The target was the regulatory protein VirG from Hyphomicrobiales, possibly a single domain of it.

Target sequence: MALEAAGEEIIGFEDWKLNLSRRQLLDPEGVEVELTTGEFDMLTTFARHAGRVLTRDVLMELTRGRNLEAFDRTIDAQIVRLRRKIETDPKKPQFIKAVRGVGYVFTAKLD

Starting nanobody, numbered sequentially along the chain: EVQLVESGGGQVETGGSLRLSCQASGSISSLNLMAWFRQRPGKEREFVATILIGSNYLTYGSSVKGRFTISRDNAKSTVYLQMNSLKPEDTAVYYCYALSDDSDSWGQGTQVTVSS

This is the structural model for those sequences.
């Protein structure tokens, strides 16, 4: 068995591939989408908790807060930036949806 | 815009069971998600359980996992919360929630009171 296959953790959703070992995101066409450290950690958190409604406080705890940039210190701002990279229409998101007054939920279908 | 009506709340002793129902005004098969939330006295509204409608994927809050079960009946446009092994800390108003591509909806809530 190849060592690389045994060491890689990949989460697939709707034909995207989130490679946790390489910290790499591939879109459905196999093209790499570059994420900042904070964006990658946020997406990983959502994919690991698909279907679970996560409050801002829980998202901050799960991402450890430290990966948020000074200009993007709010969870909302980081989600806006992430949506611009992974949603077909960020104004009508299909993967990361808001639950008004509560938080956010990842509704993408895992492969 | 779907409208939601909860029922099945009431008073029950510690260790007892209740089944909550949430009837939607239209078909639930096209929704993204239906969920139960609760608001305990003096606390913020918190997540209890979800069902992702398309995949039938279920998730639970840590304090209820193993005791509560979310399920659905598409023919009746209804989602259920079976609540077993109830504890006084489960006392709360329970809210049904539905999420679609374009909107979300909350029910008006149903009170659950667990006495010792």
């Amino acid at each position: 068995m190849a060592l690389e296959a045994a060491g890689e953790e990949i989460i697939g959703f709707e034909d995207w591939k989130l490679n946790l070992s390489r910290r790499q995101l591939l879109d459905p066409e196999g093209v790499e989408v570059e994420l900042t450290t904070g964006e990658f950690d946020m997406l990983t958190t959502f994919a690991r908790h698909a279907g679970r409604v996560l409050t801002r406080d829980v998202l901050m705890e799960l991402t450890r807060g430290r990966n948020l940039e000074a200009f993007d210190r709010t969870i909302d701002a980081q989600i806006v930036r992430l949506r611009r990279k992974i949603e077909t229409d960020p104004k009508k998101p299909q993967f990361i949806k808001a639950v008004r007054g509560v938080g956010y939920v990842f509704t993408a279908k895992l492969d | 815009e779907v409208q939601l009506v909860e029922s099945g709340g009431g008073q029950v002793e510690t260790g007892g069971s209740l089944r909550l129902s949430c009837q939607a005004s239209g078909s639930i098969s096209s929704l993204n998600l239906m969920a139960w939330f609760r608001q305990r006295p003096g606390k913020e509204r918190e997540f209890v359980a979800t069902i992702l409608i398309g995949s039938n994927y279920l998730t639970y809050g840590s304090s209820v996992k193993g005791r509560f079960t979310i399920s659905r009946d598409n023919a009746k446009s209804t989602v259920y919360l079976q609540m077993n092994s109830l504890k006084p800390e489960d006392t709360a108003v329970y809210y049904c929630y539905a999420l679609s591509d374009d909107s979300d909806s909350w029910g008006q809530g149903t009170q659950v009171t667990v006495s010792s």

Every structure and outcome described here came from prediction, and no binding was measured.

The first step made two substitutions in the binder's CDR2, T50→G and L52→K. T50 had rested against target G51 and hydrogen-bonded to its backbone, while L52 had contacted target G51 and T107. The variant scored far below the starting design, which remained the current lead. It had no reliably predicted pose. Glycine removed a hydrogen-bonding hydroxyl and lysine put a charge where a nonpolar side chain had fitted, so either could have been responsible.

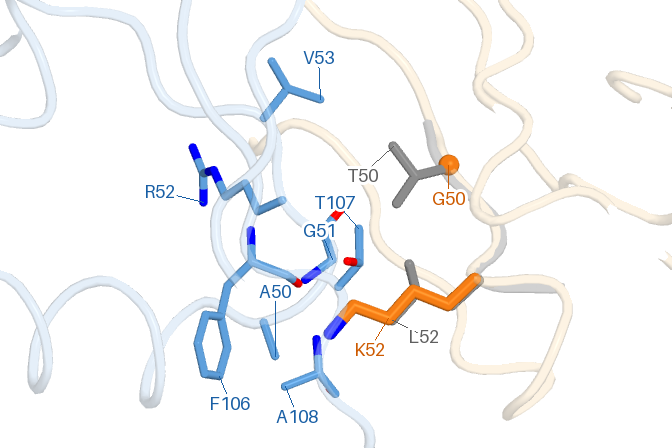
Binder T50→G and L52→K, laid onto the earlier pose near target G51, R52 and T107, with old side chains gray, new ones orange and target residues blue. Dashes in these pictures mark polar contacts in a single prediction; some don't hold up in repeat predictions, and the text doesn't count them.

Next came N32→Y in CDR1 and Y97→F in CDR3. Binder N32 had lain against target K97, and binder Y97 against target V99. This pair ranked far lower than the current lead and was dropped. Its placement on the target was uncertain, leaving no contacts to interpret. The added bulk at 32 or the missing hydroxyl at 97 may have mattered.

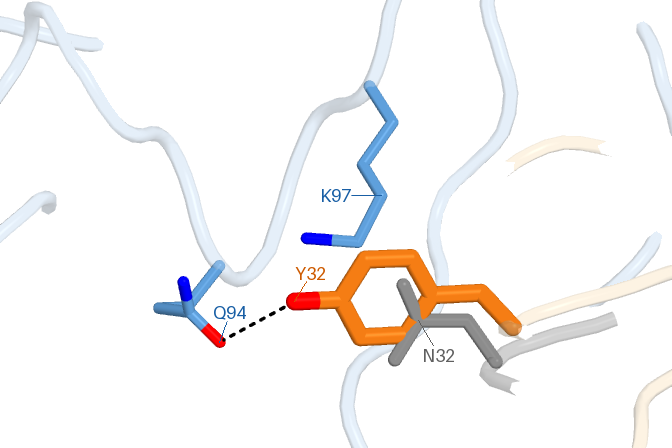
Binder N32→Y, with target Q94 and K97.

Step three combined N32→D, at the same contact with target K97, with D104→N in CDR3, where the aspartate had formed a salt bridge with target R100. The result was about level with the current lead, so neither was kept. D32 made a salt bridge to K97, while N104 lay against R100 and hydrogen-bonded to its backbone. Gaining one charge pair may have offset losing the other.

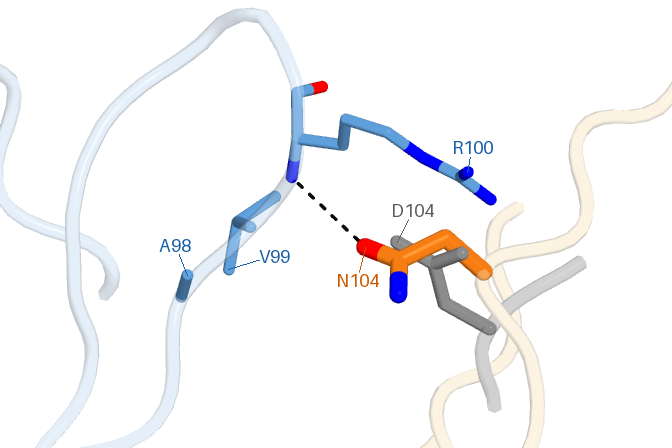
Binder D104→N, with target A98, V99 and R100.

The fourth step introduced Y57→F and T59→F in CDR2. Y57 had touched target A50, and T59 had contacted target G51 and R52, with a hydrogen bond to the G51 backbone. The design scored below the current lead and was set aside. No dependable pose emerged. A phenyl ring could not have supplied threonine's hydrogen bond and might have crowded the site, though this step did not separate the two substitutions.

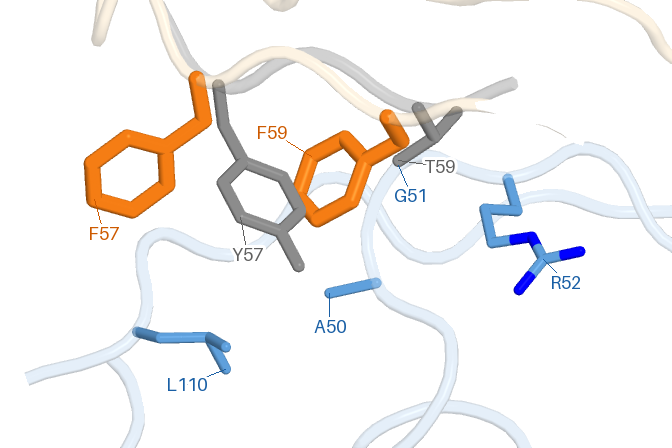
Binder Y57→F and T59→F, with target A50, G51, R52 and L110.

In step five, D101→Y replaced a CDR3 aspartate that had been salt-bridged to target K97. The ranking hardly moved, and the current lead stayed. Y101 leaned on target Q94 and made a backbone hydrogen bond to K97, while binder F37, in the framework, gained contact with target V99. These additions plausibly made up for the lost salt bridge.

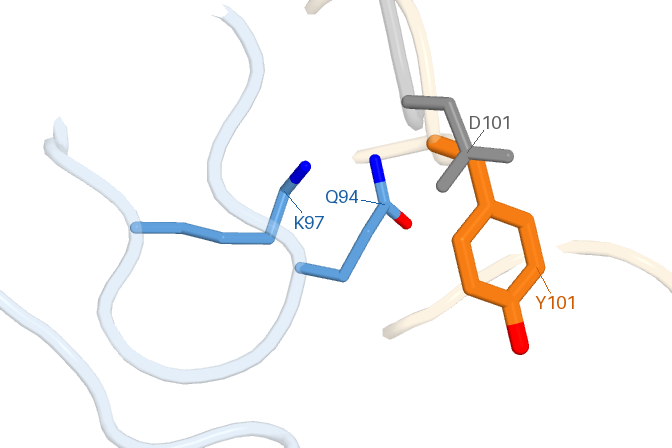
Binder D101→Y, with target Q94 and K97.

Step six tried D101→G, removing the same side chain that had paired with target K97. It too scored about even with the current lead and was not retained. G101 made a backbone hydrogen bond to K97. Binder F37 reached target V99 and binder D102 reached target K92, although binder N32 lost touch with K97. Since aspartate, tyrosine and glycine fared alike, the salt bridge at 101 appeared replaceable by a bond that needed no side chain.

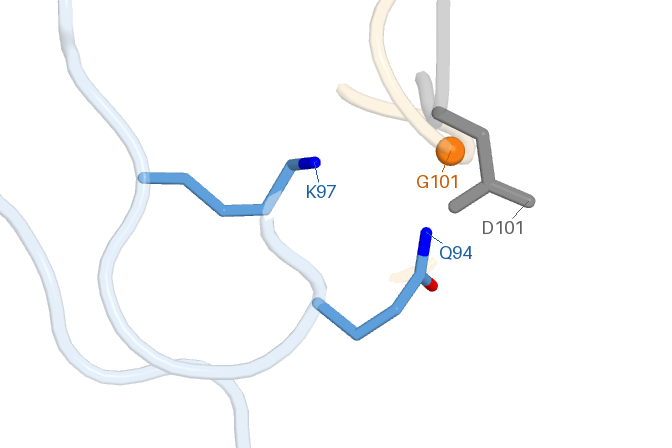
Binder D101→G, with target Q94 and K97.

The seventh step paired L33→P in CDR1 with Y97→G in CDR3. The leucine had sat against target V105 and the tyrosine against target V99. This variant ranked far lower and was discarded. The prediction could not place it with confidence. Both substitutions took nonpolar surface away from the target's strand valines, and either might also have disturbed the binder's own fold.

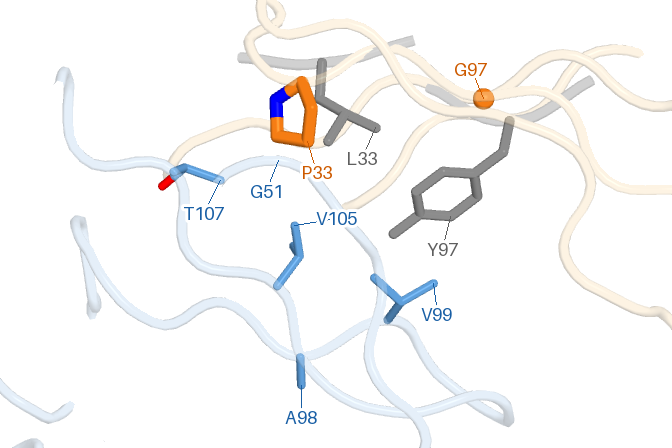
Binder L33→P and Y97→G, with target G51, A98, V99, V105 and T107.

Step eight was S100→G, at a CDR3 serine that had only grazed target K97. It scored far above the starting design and became the current lead. G100 itself still had little contact with K97, but its surroundings changed. Binder D101 exchanged its salt bridge for a backbone hydrogen bond to K97, binder F37 met target V99, and binder Y60, in the framework, gained a backbone hydrogen bond to target R52.

Glycine can adopt backbone angles that other residues find costly, so it probably let CDR3 settle differently and the whole binder seat better. The new F37 contact and the backbone bond at 101 were unlikely to be the full explanation, because both had appeared in steps five and six without any gain.

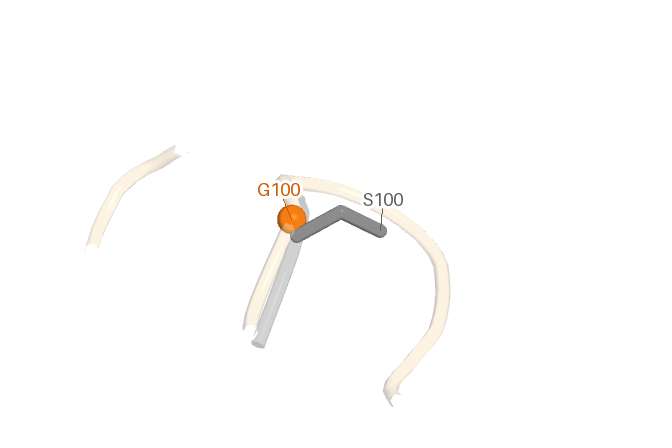
Binder S100→G, with no target residue near enough to be drawn.

On this new background, step nine made D104→E. The aspartate by then only brushed target R100. The variant ranked higher and took over as the current lead. E104 lay against R100 and formed a salt bridge with it. Glutamate carries the same charge on a side chain one carbon longer, and that reach likely restored a pairing that aspartate no longer made well.

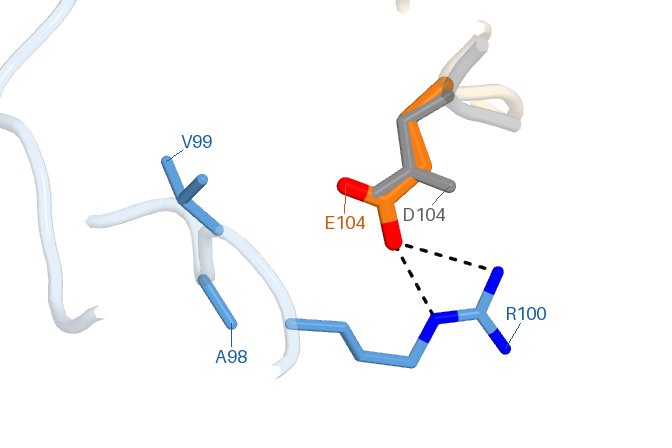
Binder D104→E, with target A98, V99 and R100.

The tenth step, D102→S, altered a CDR3 residue that had made only marginal contact with target K92. Its score was much the same as that of the current lead, so D102 stayed. The serine had no persistent contact with the target. In this design, there had apparently been little at that position to lose.

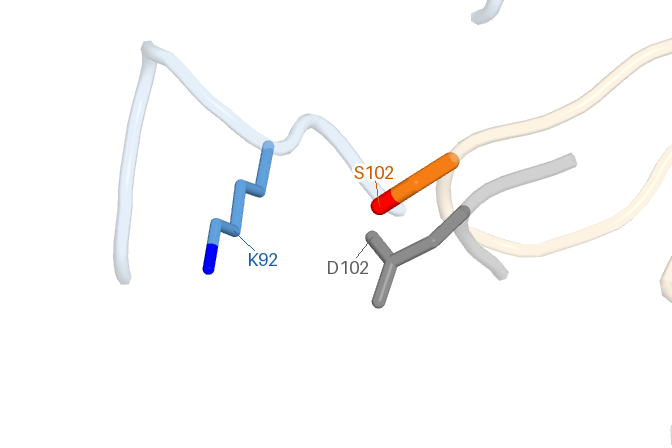
Binder D102→S, with target K92.

Step eleven brought together Y57→F and D101→Y. In the current lead, Y57 had contacted target A50, while D101 had touched target Q94 and made a backbone hydrogen bond to target K97. The combination scored above that design, and both substitutions were carried forward. F57 only skimmed A50, whereas Y101 rested on Q94 and made backbone hydrogen bonds to both Q94 and K97. Binder L33 also gained contact with target T107, and binder D102 with target K92.

The new contacts suggested a better-seated CDR3, but neither substitution could be credited alone. D101→Y had made no difference on the starting design, so any benefit from it presumably depended on the other changes. The tolerance of F57 here also cast suspicion on T59→F in step four, although the backgrounds differed.

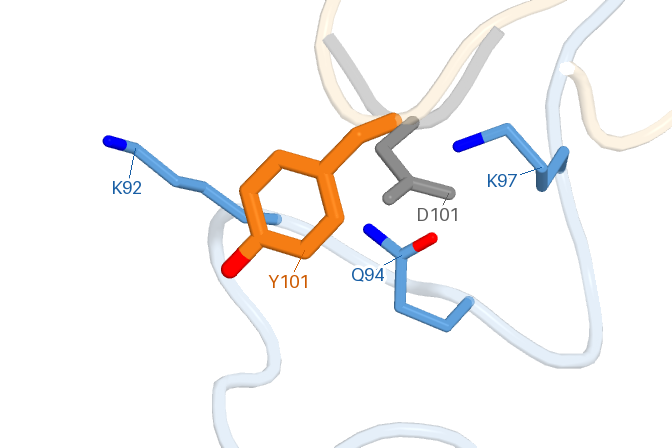
Binder D101→Y, with target K92, Q94 and K97.

In step twelve, T59→Q in CDR2 accompanied Y97→W in CDR3. T59 had lain against target G51 and R52, and Y97 against target V99. The pair fell far below the current lead and went no further. No trustworthy pose was obtained. Both replacements were larger than the originals, so crowding at either site was a possible cause.

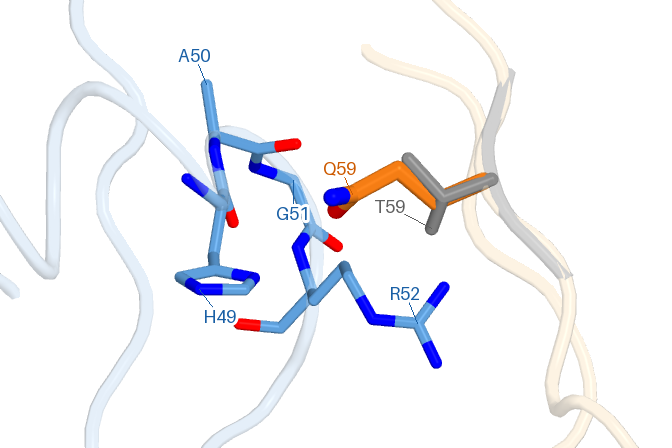
Binder T59→Q, laid onto the earlier pose, with target H49, A50, G51 and R52.

Step thirteen changed neighbours in CDR3, Y101→W and D102→H. Y101 had contacted target Q94, with backbone hydrogen bonds to Q94 and target K97, and D102 had by then formed a salt bridge with target K92. The variant ranked far lower, leaving the current lead in place. W101 still touched Q94 and H102 still touched K92, but the hydrogen bonds and the salt bridge were gone. The larger ring may have displaced the backbone, and histidine lacked the negative charge that suited lysine. Their separate shares of the loss were unknown.

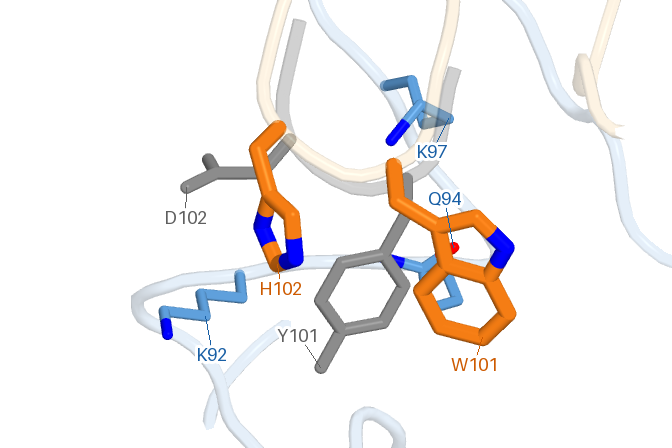
Binder Y101→W and D102→H, with target K92, Q94 and K97.

For step fourteen, the substitution was E104→Y. In the current lead, the glutamate had rested against target R100 and hydrogen-bonded to its backbone. Tyrosine scored far below it and was not adopted. Y104 kept contact with R100 but lost the hydrogen bond, and binder L33 parted from target T107. Aspartate, asparagine and glutamate had each made a polar interaction with R100 in some design, which suggested that this site called for more than simple contact from a bulky ring.

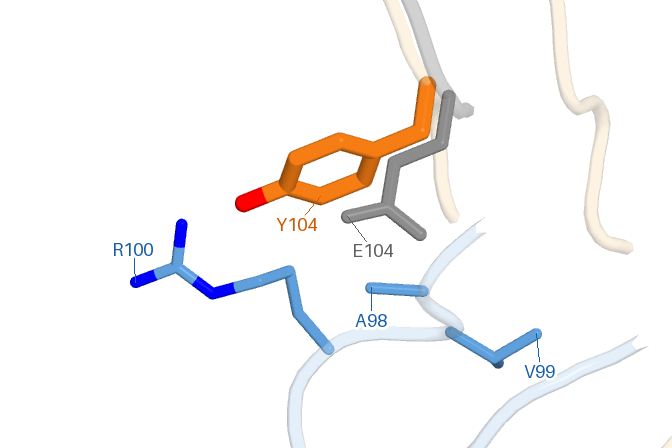
Binder E104→Y, with target A98, V99 and R100.

The fifteenth step made Y97→E and L99→A in CDR3, where Y97 had covered target V99 and L99 had lain against target K97. The design ranked far lower than the current lead and was rejected. Its pose was unresolved. A carboxylate would have been a poor partner for valine, and alanine offered little surface to the lysine's hydrocarbon stem. Every variant that altered Y97 had fared much worse, but each carried a second substitution, so the tyrosine's importance remained an inference.

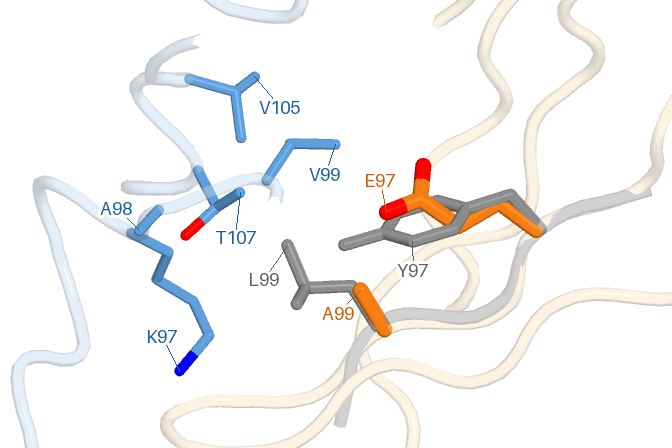
Binder Y97→E and L99→A, laid onto the earlier pose, with target K97, A98, V99, V105 and T107.

Step sixteen tested G100→Y. In the current lead, this CDR3 glycine had made a backbone hydrogen bond to target K97. The variant scored far below the lead, and glycine was retained. Y100 had no stable contact with the target, and binder Y101 lost its backbone hydrogen bond to target Q94. With both serine and tyrosine well behind glycine, this position seemed to contribute through backbone shape, which a side chain could hinder.

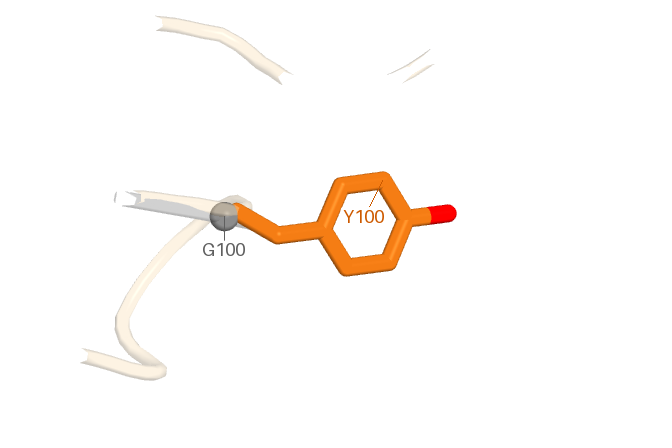
Binder G100→Y, with no target residue near enough to be drawn.

The best design overall was the one from step eleven, carrying Y57→F, S100→G, D101→Y and D104→E. It ranked far higher than the starting nanobody, and its interface was predicted with confidence.

Final sequence: EVQLVESGGGQVETGGSLRLSCQASGSISSLNLMAWFRQRPGKEREFVATILIGSNFLTYGSSVKGRFTISRDNAKSTVYLQMNSLKPEDTAVYYCYALGYDSESWGQGTQVTVSS

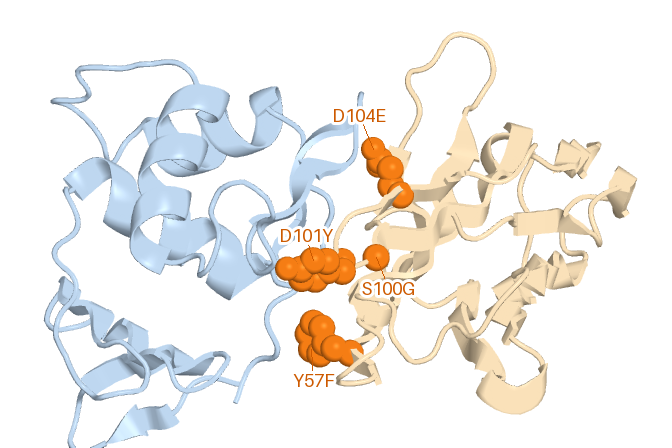
The whole final complex, with the target pale blue, the binder pale orange and side chains that differ from the start as orange spheres.

Taken together, the predictions favored a binder that covered the target's strand valines, V53, V99, V102 and V105, with nonpolar and aromatic side chains, supplied by binder L33, F37, F47, Y97 and W106. Around target G51 and R52, they favored keeping the compact binder T50 and T59, the nonpolar L52 and the backbone hydrogen bond from Y60. Support for these positions came from contacts and paired substitutions, and F37, F47, Y60 and W106 were never varied.

The clearest preferences lay in the binder's CDR3. The predictions favored glycine at 100, which appeared to let the backbone bond to target K97 and Q94, and glutamate at 104 to reach target R100. The best design also had leucine at 99 against K97, tyrosine at 101 against Q94 and aspartate at 102 beside target K92, though 101 and 102 had tolerated other residues in earlier designs. The predictions argued against a side chain at 100, tyrosine at 104 and the combination of W101 with H102, and, less directly, against enlarging T59, replacing Y97 or stripping nonpolar surface from the contacts with the target's strands.